# Side-chain edits in a minibinder against orotate phosphoribosyltransferase

The site on this gammaproteobacterial orotate phosphoribosyltransferase posed a problem of mixed chemistry. Small nonpolar patches lay among charged and polar side chains, so a binder had to cover the former without stranding the latter away from water or a partner. The starting design was a helical minibinder of 69 residues.

Target sequence: MSDAQHEFADFLISSDVVEFGDFTLKSGRNSPYFFNFGKLSSARLLNKAAWFYARFISENNLSPEVIFGPAYKGIPLGVAIALSLQRDFHTEVNYAFNRKEIKSYGDGGLMVGAALQHKRIVTVDDVITSGMTIDDSIKLIRAEGGLPAAYLVALDRQERGAEGPGSALQRAAARLNIDIYSITTIGHIVSCLRDAPDAQGKVRKIEIYLKEFGAE

Starting binder: MTKEEFKANRLRIGAQAYYVEMLDDPNLTPEDRKTIEDFIDENRKKAGMSKEEFEEYLEEYAEEQEAAQ

Predicted complex (target, then binder):
């Protein structure tokens, strides 16, 4: 685990974005943790999260021309990341996002912000699930003539699904023919927790969960 | 993505063919042309393919699409 991955894992824990408890996921699984990006509701926390995404984009040379933030949670995130890239990393970049409803008048269509046609698009999101959000986002980008250079999420849960071998991240990358990155993983979260005396119960529950459902 | 995965996956081949077709647009600026070309090269290199191998598979894909019409 790199220092950058450790720092982001610590941030996710300290900001309560990773919640511990007993959660029923949409898949029906009972998970000992839940990833709640809605916890990033202050300007301070959103700005800090966006800085971690911008650092990852810069350090990995993803070279976006446009940051795409899928509605709704991706909209403020995508804008904040674009601002951080310009302010903190001196990278000129535009932003765009989608509507969930088509407008039949005015500017029309689903797209808001910068034009995507012929541009390198980095899409940003909180987590990959087995849901349709990533598929819909990539379809929209391609329909607009954009070049989907990468998809960047905060956390890889490292879980297998019913659809086949590999993690949700690995399956989506293969299905969509796109590079998908995560800043950190649930394994990194566990590693950060392991030395905290009040966290040993949490670590054990997550390890048991991943033994049953882990993609590794 | 390995060469074997690229060769076997029609969606990957089809996506690259789509981007190559963008280069036929007579209204492309030189900057957009370079961006598209660089993107295609990046994806080819990640698949571990030479330019010659890549062109061959795109030609095979195009022949298959034509025969299916």
């Amino acid at each position: 685990m790199s220092d950058a991955q450790h720092e982001f894992a610590d941030f996710l824990i300290s900001s309560d974005v990773v919640e511990f408890g007993d959660f029923t996921l949409k898949s029906g699984r009972n998970s000992p943790y839940f990833f709640n990006f809605g916890k990033l509701s202050s300007a301070r926390l959103l700005n800090k999260a966006a800085w971690f995404y911008a650092r990852f984009i810069s350090e990995n040379n993803l070279s976006p021309e446009v940051i795409f933030g899928p509605a709704y949670k991706g909209i403020p995130l995508g804008v904040a990341i674009a601002l951080s890239l310009q302010r903190d990393f001196h990278t000129e970049v535009n932003y765009a996002f989608n509507r969930k409803e088509i407008k039949s008048y005015g500017d029309g269509g689903l797209m808001v912000g910068a034009a995507l046609q012929h541009k390198r698009i980095v899409t940003v999101d909180d987590v990959i699930t087995s849901g349709m959000t990533i598929d819909d986002s990539i379809k929209l980008i391609r329909a607009e003539g954009g070049l989907p250079a990468a998809y960047l999420v905060a956390l890889d849960r490292q879980e297998r699904g019913a659809e086949g071998p590999g993690s949700a991240l690995q399956r989506a990358a293969a299905r969509l023919n796109i590079d998908i990155y995560s800043i950190t993983t649930i394994g990194h979260i566990v590693s950060c927790l392991r030395d905290a005396p009040d966290a040993q119960g949490k670590v054990r529950k997550i390890e048991i969960y991943l033994k049953e459902f882990g993609a590794e | 993505m390995t060469k074997e995965e690229f060769k076997a996956n029609r969606l990957r081949i089809g996506a690259q063919a789509y981007y190559v077709e963008m280069l036929d647009d007579p209204n492309l600026t030189p900057e957009d042309r370079k961006t598209i070309e660089d993107f295609i090269d990046e994806n080819r290199k990640k698949a571990g393919m030479s330019k010659e191998e890549f062109e061959e598979y795109l030609e095979e894909y195009a022949e298959e699409q034509e025969a299916a019409q």

All structures and outcomes were computed, and none was measured in the laboratory. Each variant was compared with the best design at that point, termed the parent sequence. Edits refer to the binder, and target residues are identified as such.

## 1. Arg12Asp/Gln16Glu/Met22Leu/Asp32Glu

In helix 1, Arg12 lay against target Asn177, Gln16 grazed it, and Met22 covered target Gly145 and Leu147. In helix 2, Asp32 met target His118 and Lys119. Predicted affinity was flagged as down. No reliable pose emerged, leaving the responsible edit unidentified.

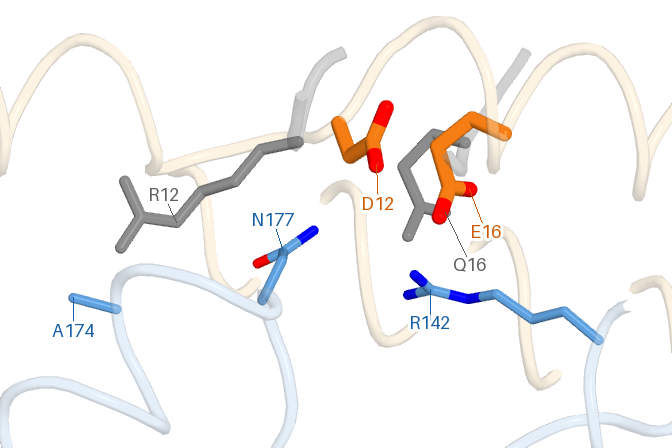
Arg12Asp and Gln16Glu near target Arg142, Ala174 and Asn177, with old side chains gray, new ones orange and target residues blue. Here and below, any dashes link polar atoms that lie close in one sampled model; the text goes by what most predictions agree on, which may be fewer bonds.

## 2. Arg12Gln/Asp25Pro/Glu42Asp

Arg12 contacted target Asn177, loop residue Asp25 brushed target His118, and Glu42 formed a salt bridge with target Arg120. The computed verdict was that binding worsened greatly. The binder could not be placed with confidence; a shortened acid or a constrained loop might have contributed.

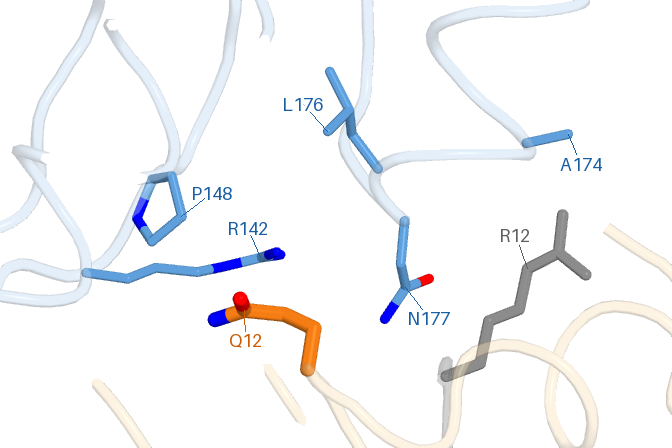
Arg12Gln near target Ala174 and Asn177, with the variant overlaid on the parent pose.

## 3. Arg12Leu/Thr35His/Phe39Met

Besides Arg12, this variant changed two helix 2 residues: Thr35, which skimmed target Glu65, His118, Arg120 and Leu147, and Phe39, which rested on target Leu147, Pro148 and Ala149. So edited, the binder was predicted to bind far less strongly. No dependable pose resulted, possibly because flexible methionine covered the nonpolar patch less well than an aromatic ring.

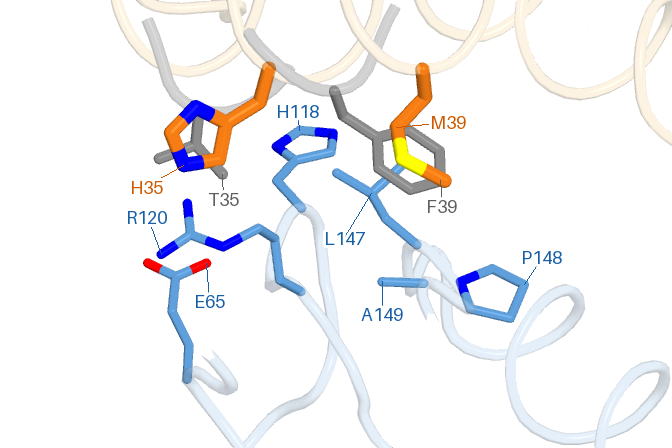
Phe39Met and Thr35His beside target His118, Arg120, Leu147, Pro148 and Ala149.

## 4. Asn9Glu/Arg12Pro/Ala15Val/Asp32Ala

Asn9 had no stable partner, Arg12 and Ala15 bordered target Asn177, Ala15 also grazed target Arg142, and Asp32 met target His118 and Lys119. The predicted affinity flag was flat, and the variant was set aside. Pro12 still contacted target Asn177, while Ala32 kept target His118 without the salt bridge. Arginine at position 12 thus seemed dispensable here, so its loss alone was unlikely to explain the earlier declines.

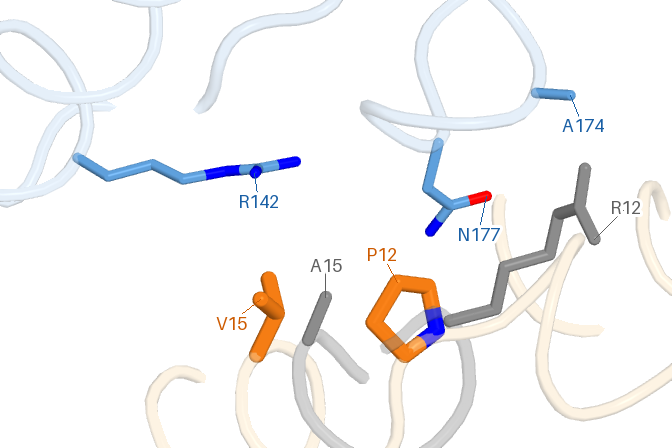
Arg12Pro and Ala15Val near target Arg142, Ala174 and Asn177.

## 5. Lys7Glu/Ala15Val/Tyr18Glu/Asn43Arg

Lys7 in helix 1 and Asn43 in helix 2 made no lasting contact. Ala15 grazed target Arg142 and Asn177, and Tyr18 hydrogen-bonded to the target Arg142 backbone. The modelled verdict was improved binding, and this became the parent sequence.

Arg43 formed a salt bridge with target Asp179 and hydrogen bonds to the side chain and backbone of target Asn177. Val15 touched only lightly, and neither new glutamate had a steady partner. Arginine's reach and multiple donors offered the likeliest explanation, although that edit was not isolated.

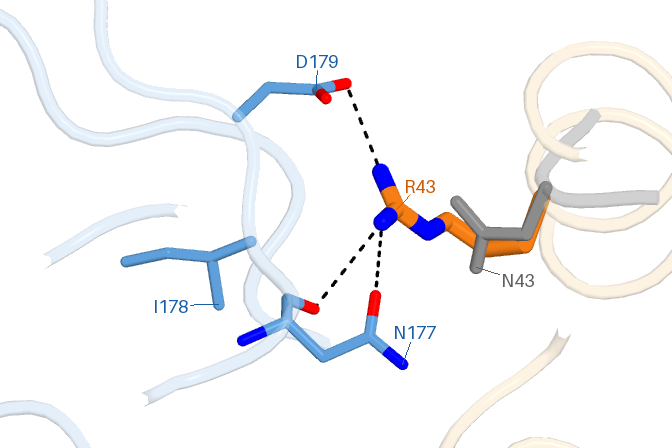
Asn43Arg beside target Asn177, Ile178 and Asp179.

## 6. Ala8Leu/Gln16Met/Arg33Lys/Phe54Leu

Ala8, Arg33 and Phe54, one in each helix, lacked steady target contacts, and Gln16 grazed target Asn177. With these edits, the binder was expected to bind more strongly, and all four were carried forward. Leu8 reached target Ala174 and Arg175, Val15 settled against target Asn177, and Asp32 gained a hydrogen bond to target His118. The larger leucine plausibly extended the nonpolar interface onto a target helix.

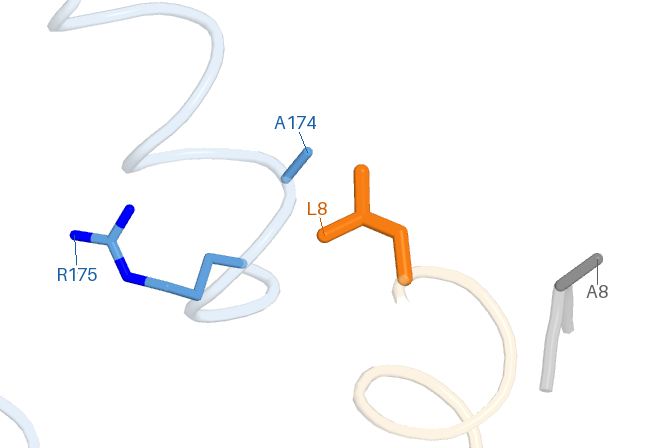
Ala8Leu beside target Ala174 and Arg175, with the old binder overlaid on the new pose.

## 7. Leu8Ala/Val15Ala/Arg43Asn

These edits restored three starting residues. Leu8 had contacted target Ala174 and Arg175, Val15 target Arg142 and Asn177, and Arg43 target Asn177 through Asp179. Predicted affinity was flagged as sharply down. Ala8 and Asn43 lost hold of the target and Ala15 only brushed it, suggesting that the shorter side chains could not span the gap.

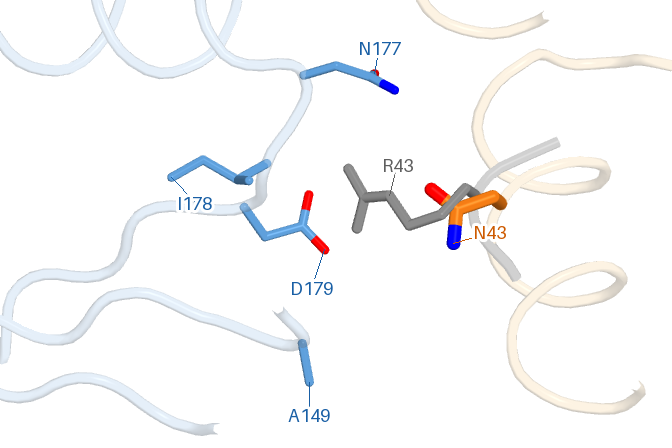
Arg43Asn near target Asn177, Ile178 and Asp179.

## 8. Asp41Glu

Asp41, in helix 2, had no stable target partner. The computed verdict was steady binding, and the edit was not kept. Glu41 also lacked a partner, so a longer side chain of the same charge apparently mattered little.

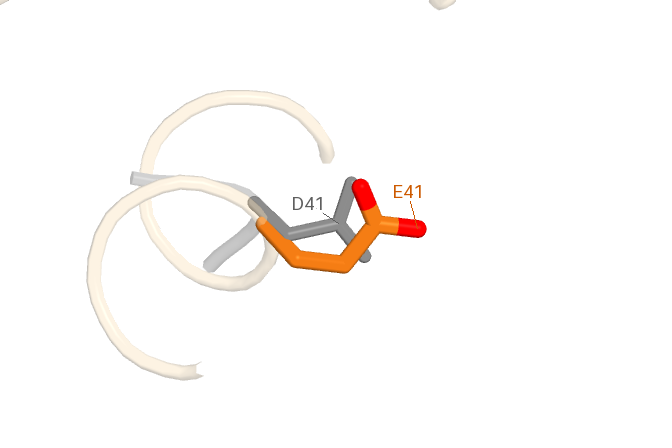
Asp41Glu, with no target residue close enough to draw.

## 9. Met22Ile/Arg43Gln/Lys46Gln

Met22 covered target Gly145 and Leu147, while Arg43 and Lys46 both paired with target Asp179. Edited in this way, the binder was predicted to bind much less strongly. No convincing pose was found. Removing both positive charges beside the target aspartate was a plausible cause, though the branched isoleucine could also have interfered.

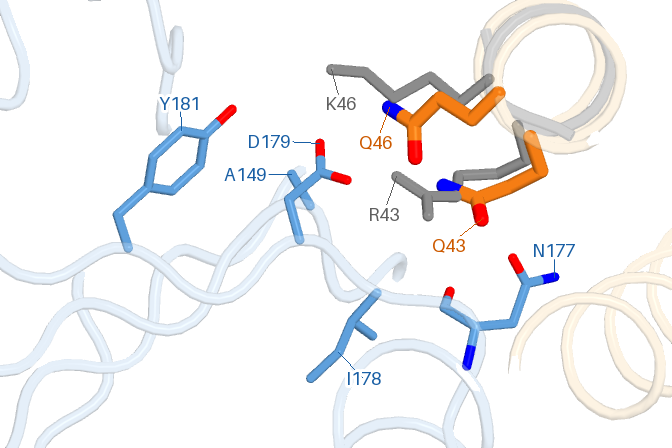
Arg43Gln and Lys46Gln near target Asn177, Asp179 and Tyr181, with the variant overlaid on the parent pose.

## 10. Arg12Trp/Tyr19Arg/Glu42Arg

Arg12 skimmed target Ala174 and Asn177, Tyr19 in helix 1 lay on target Leu147 and Pro148, and Glu42 paired with target Arg120. The predicted affinity flag pointed steeply down. The pose became uncertain, perhaps because the new arginines faced a surface already bearing target Arg120 and Arg142.

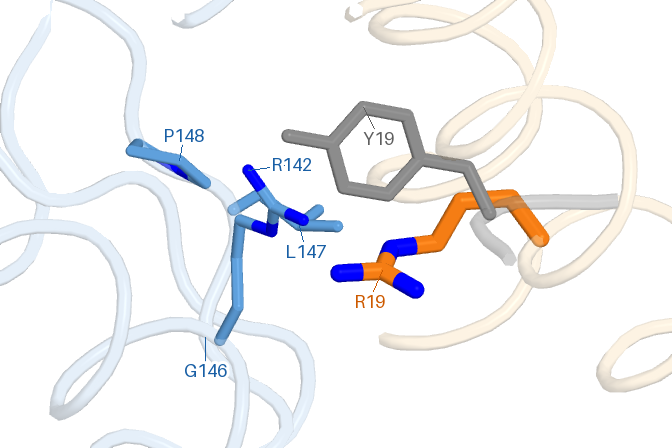
Tyr19Arg near target Arg142, Leu147 and Pro148, with the variant overlaid on the parent pose.

## 11. Phe6Arg/Val20Ile/Asp32Glu

Phe6 and Val20, in helix 1, made no steady contact; Asp32 hydrogen-bonded to target His118. By the computed verdict, binding improved, and the variant became the parent sequence. Glu32 touched target His118 without that bond, and Arg6 and Ile20 found no partner. Elsewhere, Glu7 paired with target Arg171, Leu11 reached target Ala174, and Leu8 exchanged target Arg175 for Gln170. The benefit may have come indirectly, from a reseating of helix 1.

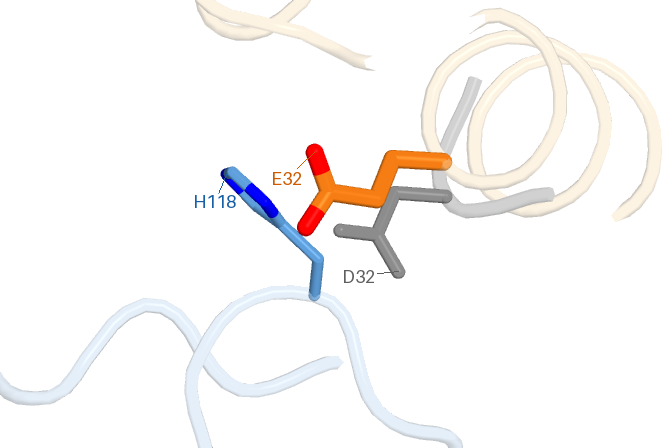
Asp32Glu beside target His118.

## 12. Gly14Pro

Gly14 lay within helix 1, without a lasting target contact. With proline there, the binder was predicted to bind more strongly, and the edit was retained. Pro14 gained no partner, while Leu8 lost target Gln170 and Met16 lost target Asn177. The contacts did not explain this result, which was unusual for a residue that normally disrupts helices.

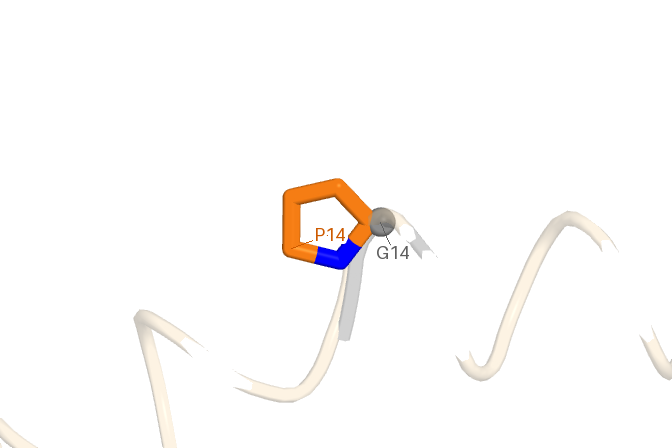
Gly14Pro, with no target residue within drawing range.

## 13. Tyr19Phe/Leu28Phe/Glu32Pro

Tyr19 rested on target Leu147 and Pro148, while loop residue Leu28 and Glu32 adjoined target His118. Modelled affinity was flagged as far lower. No trustworthy pose remained. Proline may have distorted helix 2, but the lost hydroxyl and bulkier loop residue could not be excluded.

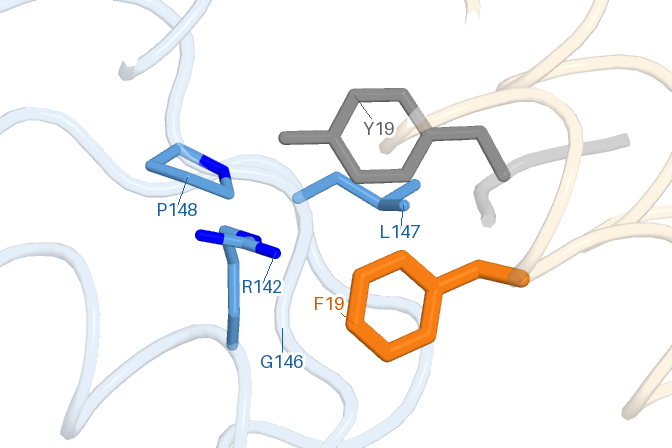
Tyr19Phe near target Arg142, Leu147 and Pro148, with the variant overlaid on the parent pose.

## 14. Val15Gln/Glu18Tyr/Glu42Gln/Arg43Asn

Val15 contacted target Arg142 and Asn177. Glu18 by now formed a salt bridge with target Arg142, as did Glu42 with target Arg120 and Arg43 with target Asp179. The predicted verdict was that binding worsened markedly. Gln15 and Gln42 hydrogen-bonded to target Arg142 and Arg120, respectively, but Tyr18 and Asn43 only grazed the surface. Neutral hydrogen bonds apparently did not make up for the lost charge pairs and Arg43 network.

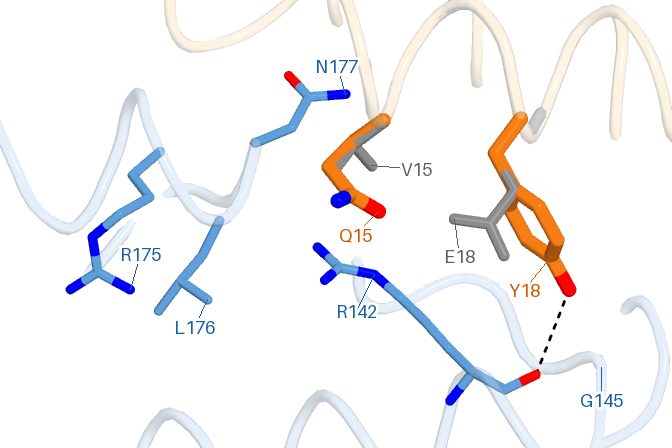
Val15Gln and Glu18Tyr near target Arg142, Gly145 and Asn177.

## 15. Glu18Asp/Glu32Asp/Ile36Met/Glu42Ala

Glu18 and Glu42 paired with target Arg142 and Arg120, respectively; Glu32 and Ile36 lay against target His118. So edited, the binder was expected to bind about as strongly, and the parent sequence stood. Asp18 kept its salt bridge, and Asp32 and Met36 both met target His118. Ala42 lost contact and Lys46 lost its salt bridge, suggesting that those two pairs were secondary, or were offset by new packing along helix 1.

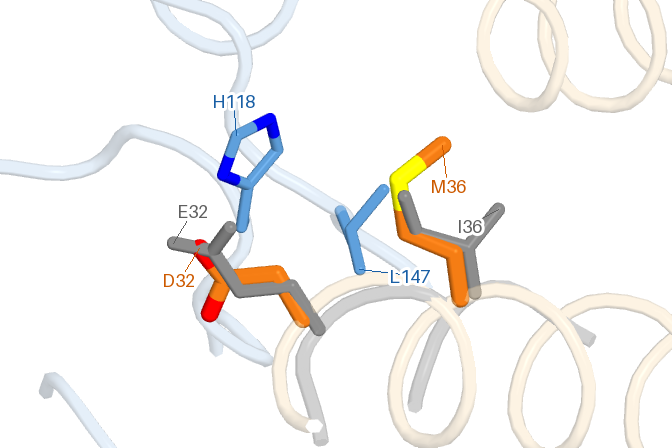
Ile36Met and Glu32Asp near target His118 and Leu147.

## 16. Glu7Arg/Leu8Ala/Arg12Ser/Glu18Leu

Glu7 and Glu18 paired with target Arg171 and Arg142, respectively. Leu8 contacted target Arg171 and Ala174, and Arg12 target Ala174 and Asn177. The computed affinity flag was sharply down. The binder had no reliable placement, probably because helix 1 gave up both salt bridges and part of its packing at once.

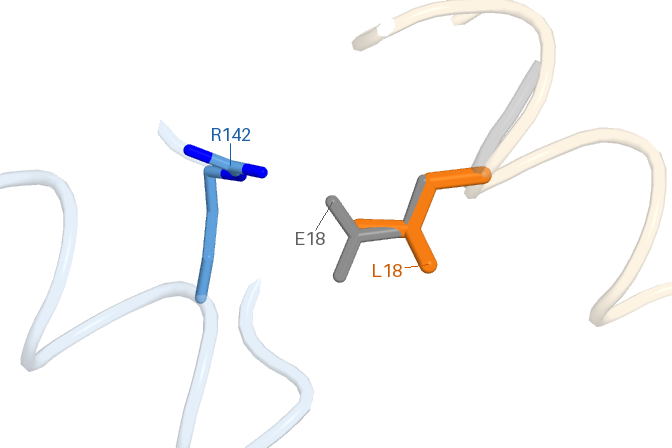
Glu18Leu beside target Arg142, with the variant overlaid on the parent pose.

## 17. Leu8Ala/Asp25Ser/Arg43Ser

Leu8 lay on target Arg171 and Ala174, Asp25 had no steady partner, and Arg43 engaged target Asn177 through Asp179. The modelled verdict was much weaker binding. Ala8 and neighbouring Leu11 lost their contacts, Ser25 brushed target His118, and Ser43 made only a backbone hydrogen bond to target Asn177. Shortening positions 8 and 43 together likely loosened both helices.

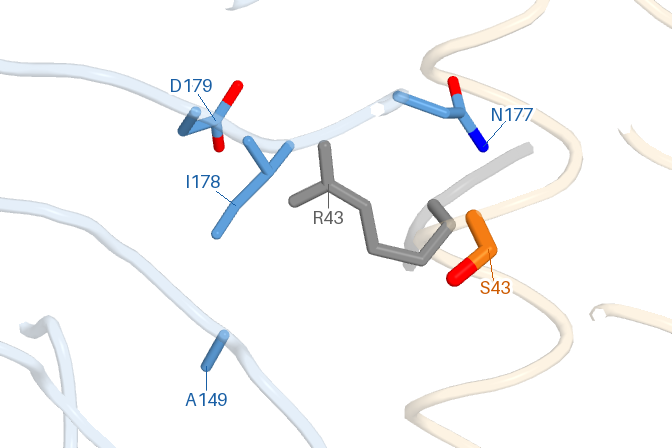
Arg43Ser near target Asn177, Ile178 and Asp179.

## 18. Leu28Gly

Leu28, in the loop between helices 1 and 2, touched target His118. With glycine there, the binder was predicted to bind about as strongly, and the edit was not adopted. Gly28 made no stable contact, implying that this peripheral packing contributed little.

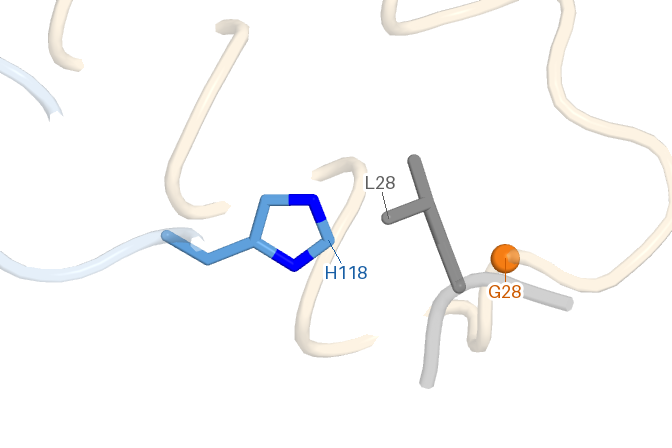
Leu28Gly near target His118.

## Final design and site preferences

Variant 12, which also carried the edits of variants 5, 6 and 11, was the best overall. Its interface was modelled with confidence, and its predicted binding was far better than that of the starting design.

Final binder: MTKEERELNRLRIPVMAEYIEMLDDPNLTPEEKKTIEDFIDERRKKAGMSKEELEEYLEEYAEEQEAAQ

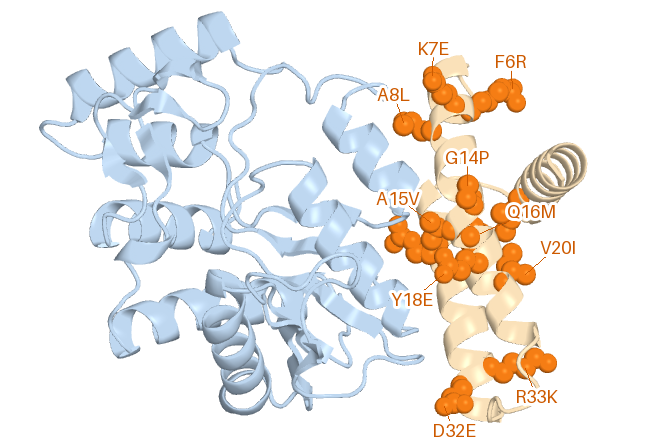
The final complex, with the target pale blue, the binder pale orange and side chains that differ from the start as orange spheres.

The predictions favored a long, positive side chain at binder position 43, where arginine engaged target Asn177 and Asp179, with Lys46 alongside. Every variant that replaced Arg43 fell steeply, although each carried other edits. Acids at positions 7 and 18 complemented target Arg171 and Arg142, and either aspartate or glutamate served at 18.

The favored packing placed Leu8 and Leu11 against target Arg171 and Ala174, and Val15 against target Arg142 and Asn177. Aromatic Tyr19 and Phe39, together with Met22, covered the patch around target Leu147. Proline at 14 was preferred for reasons that remained unclear, whereas positions 12, 28, 32, 41 and 42 each tolerated some substitution.

Within the limits of combined edits, the predictions argued against shortening positions 8 and 43, replacing the residues over target Leu147, putting proline at 32, or facing the target's arginines with further positive charge.